Substitutions in a nanobody against a Schitoviridae crossover junction endodeoxyribonuclease

The surface covered by the nanobody lay where a pair of strands and their connecting loop met a helical stretch near the target's C-terminus, forming a hydrophobic patch bordered by lysines. The target was a crossover junction endodeoxyribonuclease from Schitoviridae, or possibly one domain of it. All complexes were computer models, so every binding outcome is a prediction rather than a measurement.

Target sequence: MKTSLKIVGCDPSWRNWGIAIGNVSLATGDLKIIDMRVILTGIKEDHTKRKSQLDIESAELLCEGVRNAIDGADIVTVEVPYGSQNASAAKGQGICMGVLGSVKEDHFVYVTPQSVKKIIGDPKATKGDVVRWCVARHPEAPWPMHQGKVNISKAEHMADAIVSIYAAAQTKEFKQLISEYKNANQV

Starting nanobody: QVQLQESGGGLVQAGGSLRLSCAASGGTFSLYSMGWFRQAPGKEREFVAASDWDGDITYYADSVRGRFTISRDNAKNTVYLEMNSLKPEDTAVYYCAAVKGIIFTLSRESTYDFWGQGTQVTVSS

Predicted complex (target, then binder):
Amino acid sequence: MKTSLKIVGCDPSWRNWGIAIGNVSLATGDLKIIDMRVILTGIKEDHTKRKSQLDIESAELLCEGVRNAIDGADIVTVEVPYGSQNASAAKGQGICMGVLGSVKEDHFVYVTPQSVKKIIGDPKATKGDVVRWCVARHPEAPWPMHQGKVNISKAEHMADAIVSIYAAAQTKEFKQLISEYKNANQV
Amino acid sequence: QVQLQESGGGLVQAGGSLRLSCAASGGTFSLYSMGWFRQAPGKEREFVAASDWDGDITYYADSVRGRFTISRDNAKNTVYLEMNSLKPEDTAVYYCAAVKGIIFTLSRESTYDFWGQGTQVTVSS
């Protein structure tokens, strides 16, 4: 009998794709964040390759990393990126959408940037404020550290992935999935 | 700025039933998950039951599962706790609590932002 669900939150970014992996107790609703990752691309410049080849390699790294992270997940939550007026940002968003199209399954729940912002409830919240919000609620999560402090730049992407889980939980789709699992497991 | 007021407590014989109510004001009630907690004399406050903002998802402590039912009426801004088959060990002050837009960790006191004053339930043998 299943006692918990594996939930994976995603904050798509073609350079810094944030991932949070957690378990939700079906009996209590307790969410524990057990792993957090950032898929990094574009770290190594290779002057022997065209930019389009490097972009393909970035997409490959994202697909591989996302597939690995979501393996065995019961629910995946994803903030869908906005369209962009900037050509460079539009390319990054296009790569992210392509990755999502390649890896998506029926158990993906999509959220908007607006719904993610509503979770924090402060329109002036800084990236540090979002991290602190998540640390307060998940102090036992394996937060990345640098010199005795949370590494804000890595934690930022992981925290955004956690908030995508909270935003998805406001949707009817997510709640229906939870209810179905609870009913199937008599809790 | 949510204010919570419990009612419906009292004295009841073992095996009896009682329904607690918690009226909410000062916010948009339909955005809040609600929890019931209780504290017996000399003991720490413990989780009893919780409901998400629509009533679609509910959780219960093992000690009350099957005997207690949480429900809500968003038109009346009220959450209820129906208590059946009451036992002396259910004697406690019962508190309602609220949190906006969260369905996770509803069994933890720290999840909730707003608390009522409590209502006494006494179950005699």

In the starting model, the nanobody's CDR2 ran along target Lys175, Ile178 and Lys182 and reached the loop around target Thr28. CDR3 lay between the strands and the helical face bearing target Tyr166, Ala169 and Phe174. Each variant was made by substitution in the best nanobody so far, the incumbent, and was compared with it.

1. All told, the variant carrying Gly101Trp and Ile103Ser was predicted to bind far more weakly. Gly101 had made a backbone hydrogen bond to target Gln170, and Ile103 had rested against target Ala169 and Phe174. The variant could not be placed reliably on the target. Crowding by tryptophan and the loss of hydrophobic surface to serine were both plausible causes, but they could not be separated.

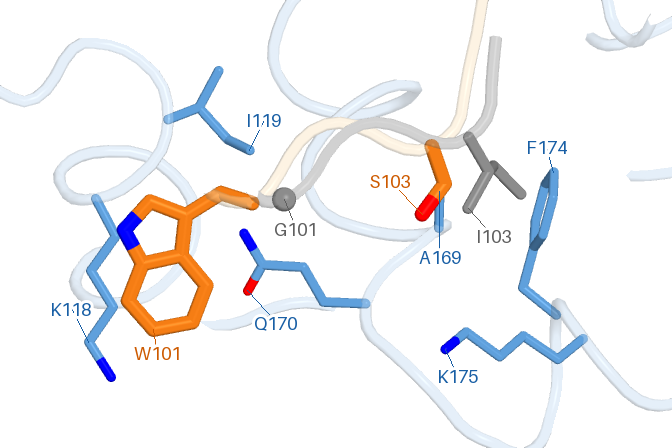
Gly101Trp and Ile103Ser near target Ala169, Gln170 and Phe174, with old side chains in gray, new ones in orange and target residues in blue. Dashes in these pictures mark polar contacts in a single prediction; the text follows the consensus of the predictions, so the two can differ.

2. The way I saw it, Ser110Glu was a loss for predicted binding. Neither serine nor glutamate kept up any contact with the target from this CDR3 position, so the contacts offered no explanation. The starting design remained the incumbent.

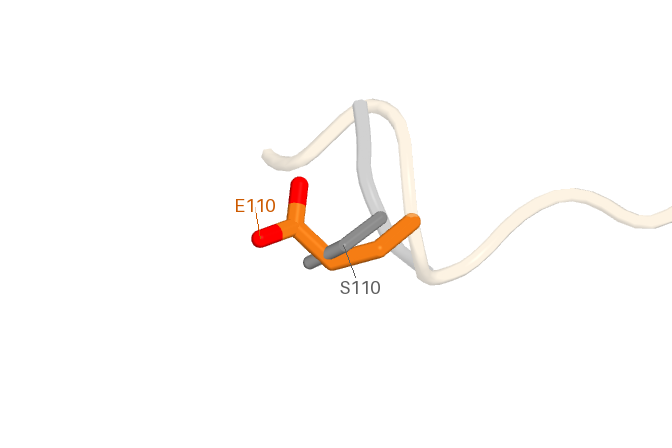
Ser110Glu, with no target residue close enough to draw.

3. In terms of modeled binding, Phe104Tyr was a large step backward. Phe104 had sat in a pocket formed by target Val24, Leu31, Ile165, Tyr166, Ala169 and Phe174, and with tyrosine no convincing complex emerged. Since the only addition was a hydroxyl, I inferred that the pocket lacked either the room or a hydrogen-bonding partner for it.

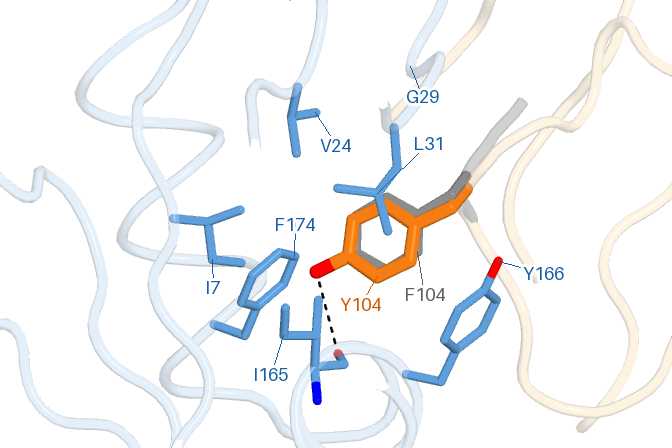
Phe104Tyr among target Val24, Leu31, Ile165, Tyr166 and Phe174.

4. With Tyr59Arg introduced, the computed affinity fell sharply. This CDR2 tyrosine had bridged two parts of the target, lying against Ala27, Thr28 and Gly29 in the loop and Lys182 on the helical side. With arginine, the binding mode became uncertain. A flexible cation was probably a poor replacement for a flat ring, particularly beside a lysine.

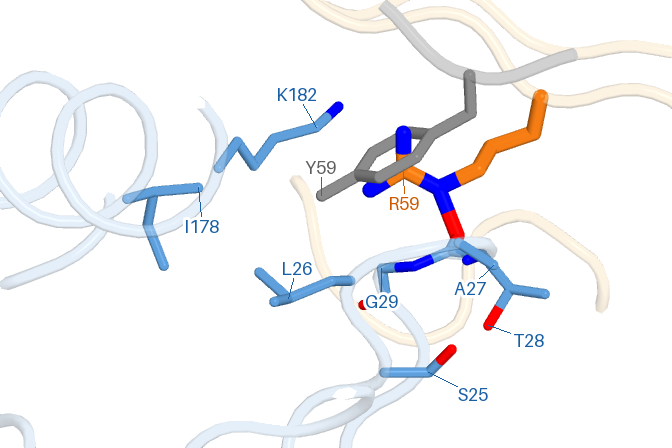
Tyr59Arg beside target Ala27, Thr28, Gly29 and Lys182.

5. Swapping in Phe104Glu left the nanobody a far weaker binder in the prediction. The ring that had filled the pocket between the target's strands and helices was gone, and the model found no dependable arrangement. Burying a carboxylate among nonpolar groups is costly, so both this result and the tyrosine one suggested a pocket intolerant of polarity.

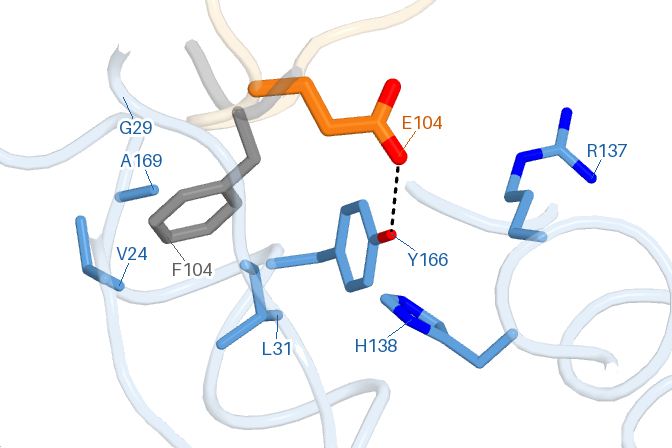
Phe104Glu with target Val24, Leu31, Tyr166 and Ala169.

6. All told, the Ser107His variant was expected to bind more weakly. Serine in CDR3 had only grazed target Thr28, whereas histidine pressed against target Thr28 and Asp30. Elsewhere, the backbone hydrogen bonds from binder Asp56 to target Ser179 and from binder Gly101 to target Gln170 disappeared. The larger ring may have made its local contact by nudging the nanobody out of position.

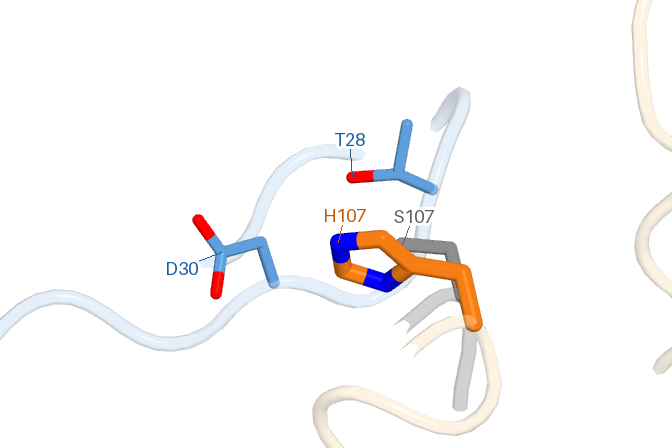
Ser107His next to target Thr28 and Asp30.

7. As I read it, Ile102Trp was a loss for predicted binding. Isoleucine in CDR3 had leaned on target Tyr166, and tryptophan reached target Arg137 as well. Binder Asp56 gained packing against target Lys175 but lost its backbone hydrogen bond to target Ser179, while binder Arg108 gained a hydrogen bond to the backbone of target Leu31. The added contacts apparently did not repay the cost of accommodating the indole.

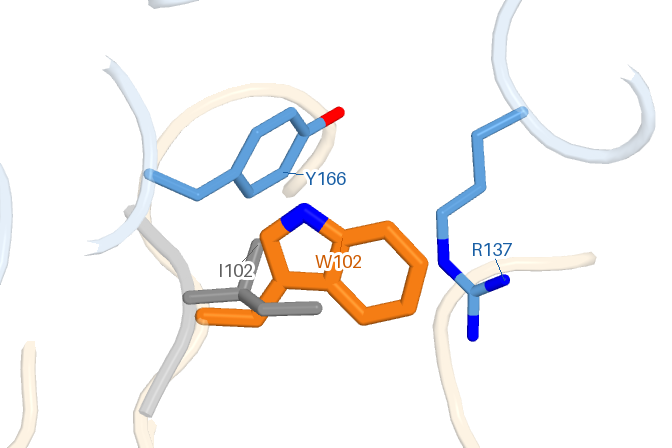
Ile102Trp with target Arg137 and Tyr166.

8. In terms of computed binding, Thr105Gly was an improvement, and it became the incumbent. The main-chain hydrogen bond between this CDR3 position and target Gly29 survived. Binder Ile103 now also contacted target Lys175, and binder Ser107 formed a hydrogen bond to target Asp30. Removing the beta-branched side chain, which restricts backbone geometry, may have let the loop settle more comfortably.

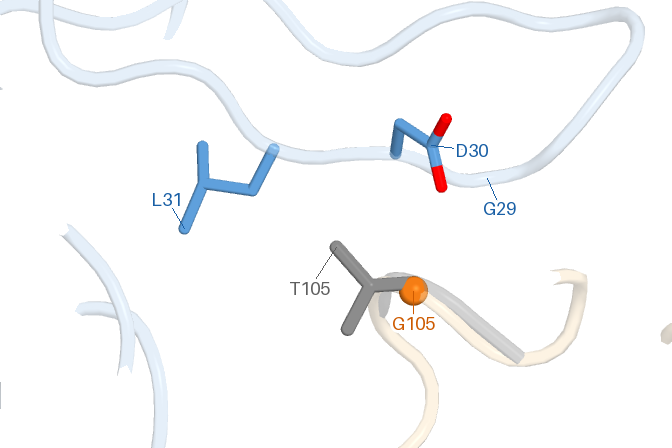
Thr105Gly alongside target Gly29, Asp30 and Leu31.

9. With Glu109Pro introduced, the predicted affinity held about steady. Neither residue engaged the target consistently, and this part of CDR3 seemed to tolerate both the lost charge and the stiffer backbone. The substitution was not carried forward.

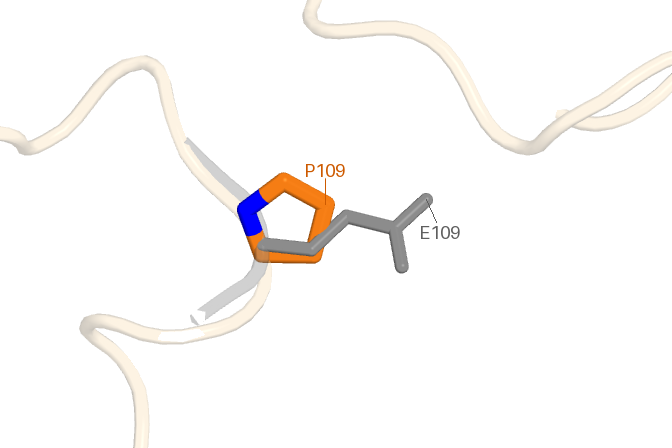
Glu109Pro, with no target residue near enough to show.

10. Swapping in Ile102Asn and Ser110Glu together left the nanobody a stronger binder in the model, and both were kept. Where isoleucine had packed against target Tyr166, asparagine only brushed target Tyr166 and Gln170. Binder position 110 still made no lasting contact, and binder Ser107 lost its hydrogen bond to target Asp30, so the contacts did not account for the gain. Ser110Glu alone had been unfavorable, but in an earlier background, and Ile102Asn was never tried alone, so I could credit neither individually.

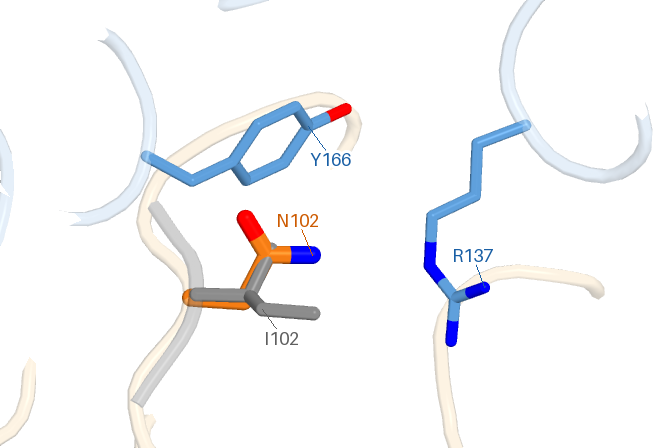
Ile102Asn near target Arg137 and Tyr166.

11. All told, the variant with Asp54His and Arg108Ser was predicted to bind more weakly. In the incumbent, Asp54 of CDR2 had formed salt bridges with target Lys172 and Lys175, whereas histidine offered only a hydrogen bond to Lys175. Arg108 of CDR3 had made marginal contact with target Asp30, and serine made nothing persistent. Binder Asp52 gained packing against target Lys175. I suspected the lost charge pairing, although either substitution could have contributed.

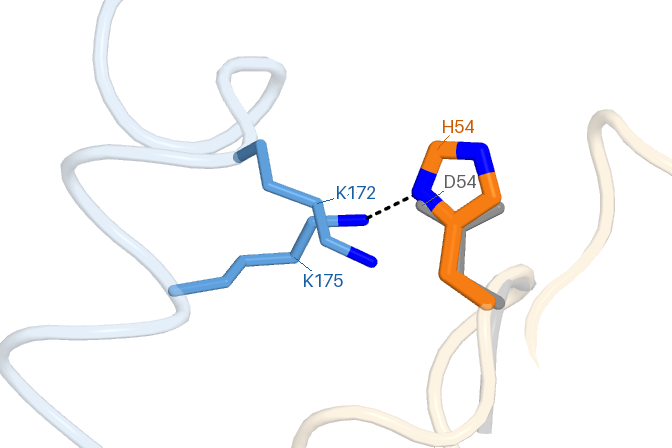
Asp54His with target Lys172 and Lys175.

12. To my eye, Ile57Glu was a severe loss for modeled binding. This CDR2 isoleucine had nestled among target Lys175, Ile178 and Lys182, and the variant had no trustworthy placement. Flanking lysines might seem to invite an acid, but their hydrocarbon stems, together with Ile178, probably presented a nonpolar surface here.

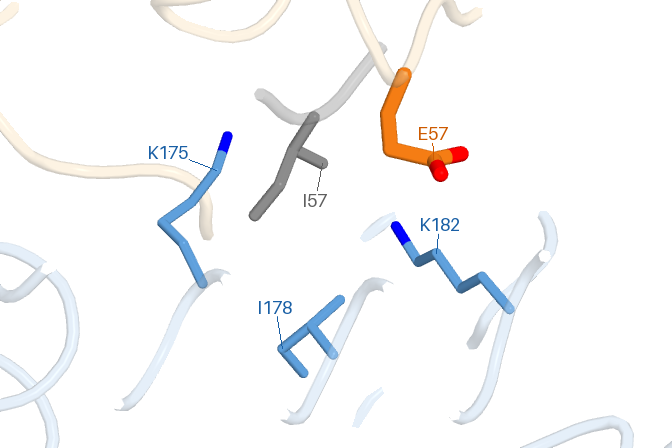
Ile57Glu among target Lys175, Ile178 and Lys182.

13. In terms of predicted binding, Asp56Ile was an improvement over the incumbent and was carried forward. Aspartate in CDR2 had formed salt bridges with target Lys172 and Lys175. Isoleucine instead lay against both lysines and target Gln176, retaining the backbone hydrogen bond to target Ser179. Binder Asp52 and Asp54 also gained packing against target Lys175 and Lys172, respectively. With those neighbors already supplying negative charge, covering the lysine stems was probably worth more than another exposed ion pair.

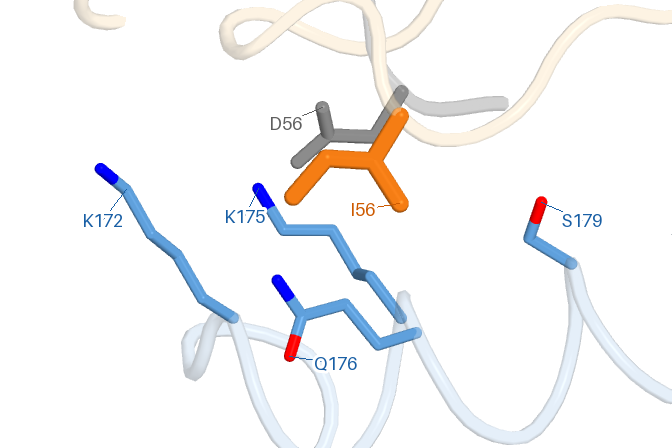
Asp56Ile beside target Lys172, Lys175, Gln176 and Ser179.

14. With Ile57Thr introduced, the expected affinity fell steeply. Threonine barely reached target Lys175 and gave up isoleucine's contacts with target Ile178 and Lys182. Binder Asp54 lost its packing against target Lys172, and binder Ile56 its backbone hydrogen bond to target Ser179. Taken with the glutamate result, this suggested that the site needed hydrophobic bulk, and that beta-branching alone was not enough.

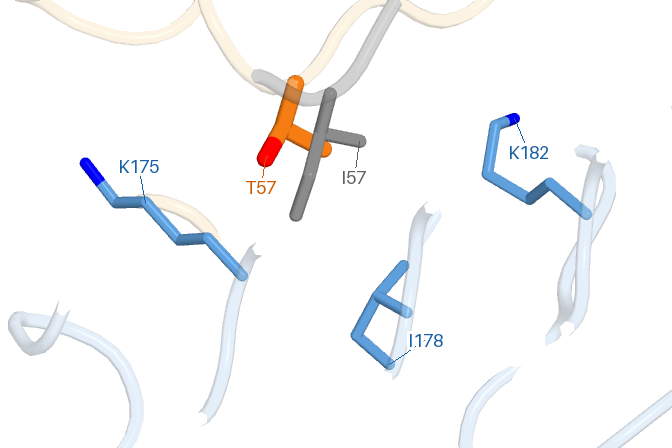
Ile57Thr with target Lys175, Ile178 and Lys182.

15. Swapping in Val99Ile left the nanobody about as good a binder in the calculation. Neither side chain had a stable contact with the target from the start of CDR3, which fitted the indifference to an extra methylene. The incumbent kept its valine.

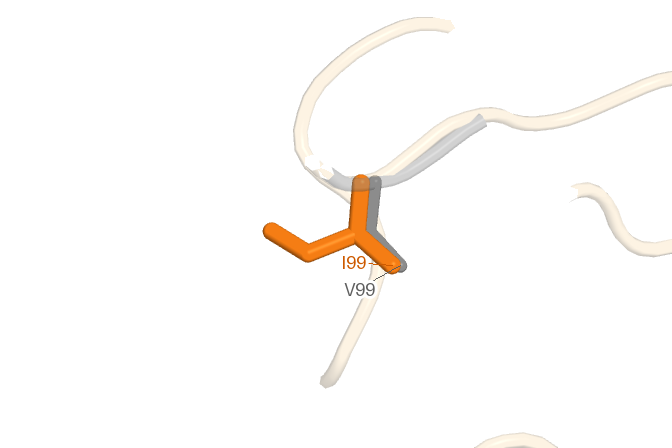
Val99Ile, with no target residue within drawing distance.

16. All told, the variant combining Tyr59Ser and Gly101Lys bound more weakly in the prediction. Serine only skimmed target Ala27, Thr28 and Lys182, and lost the tyrosine's contact with target Gly29. Lysine preserved the backbone hydrogen bond to target Gln170 and added packing against that residue. Binder Ile57 and Phe104 lost their packing against target Lys182 and Val24, respectively. Given the Tyr59Arg result, the missing ring seemed the likelier cause, though this pair could not establish it.

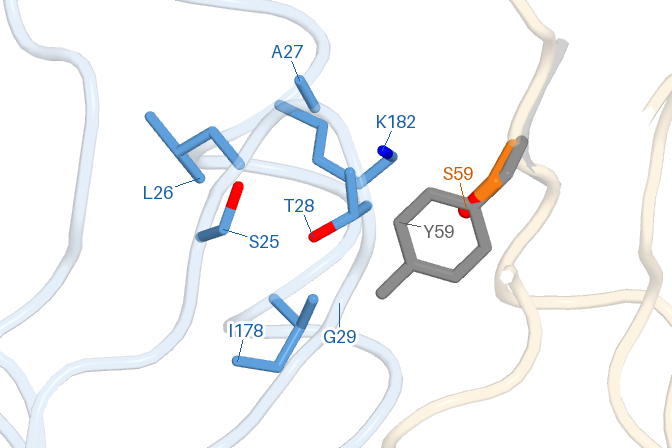
Tyr59Ser near target Ala27, Thr28, Gly29 and Lys182.

17. The way I saw it, Gly105Tyr was essentially a non-event for computed binding, and glycine stayed. The main-chain hydrogen bond to target Gly29 gave way to packing against target Asp30 and Leu31 and a hydrogen bond to the Leu31 backbone, while binder Phe104 lost its packing against target Val24. These changes apparently balanced. Tolerance of so large a residue suggested that threonine's drawback had been its branching rather than its size.

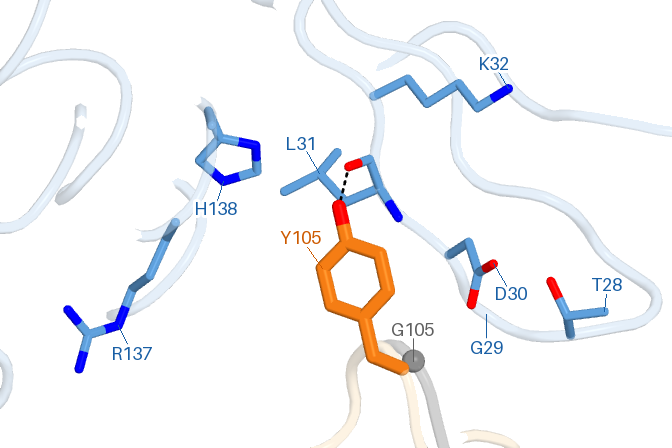
Gly105Tyr alongside target Gly29, Asp30 and Leu31.

The best design overall was variant 13, which carried Asp56Ile, Ile102Asn, Thr105Gly and Ser110Glu. It was predicted to bind far better than the starting nanobody, and its interface was modeled with confidence.

Final nanobody: QVQLQESGGGLVQAGGSLRLSCAASGGTFSLYSMGWFRQAPGKEREFVAASDWDGIITYYADSVRGRFTISRDNAKNTVYLEMNSLKPEDTAVYYCAAVKGNIFGLSREETYDFWGQGTQVTVSS

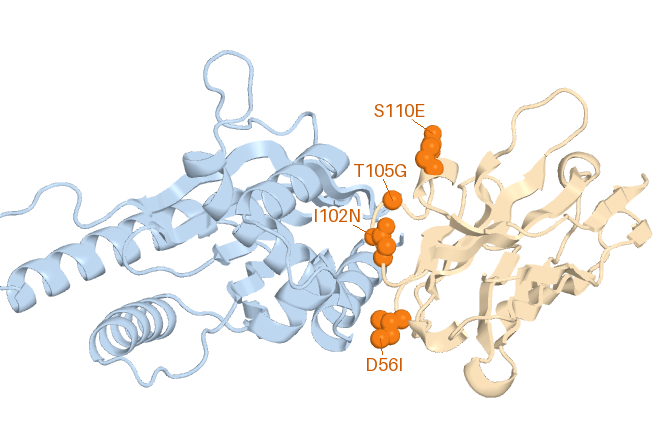
The final complex, with the target in pale blue, the nanobody in pale orange and the side chains that differ from the start as orange spheres.

For this target, the predictions favored a binder anchored by Phe104 in the nonpolar pocket, Ile57 against target Ile178 and its flanking lysines, and Tyr59 across the loop and helix. Every variant that put a more polar or charged residue at one of these positions fared worse. Binder Trp53 and Ile103 added packing, though neither was tested alone. Around target Lys172 and Lys175, the preferred arrangement was mixed, with acids at binder positions 52 and 54 to pair with Lys175 and a hydrophobic side chain at 56.

The favored models also retained backbone hydrogen bonds from binder positions 56, 58, 101 and 105 to target Ser179, Lys182, Gln170 and Gly29, respectively. Glycine was preferred to threonine at 105, with tyrosine about as good as glycine, while Asn102 and Glu110 were supported only as a pair. The predictions argued against adding bulk at 102 or 107 merely to touch more of the target, and against placing an acid beside a lysine without first asking whether it would meet the charged tip or the hydrocarbon stem.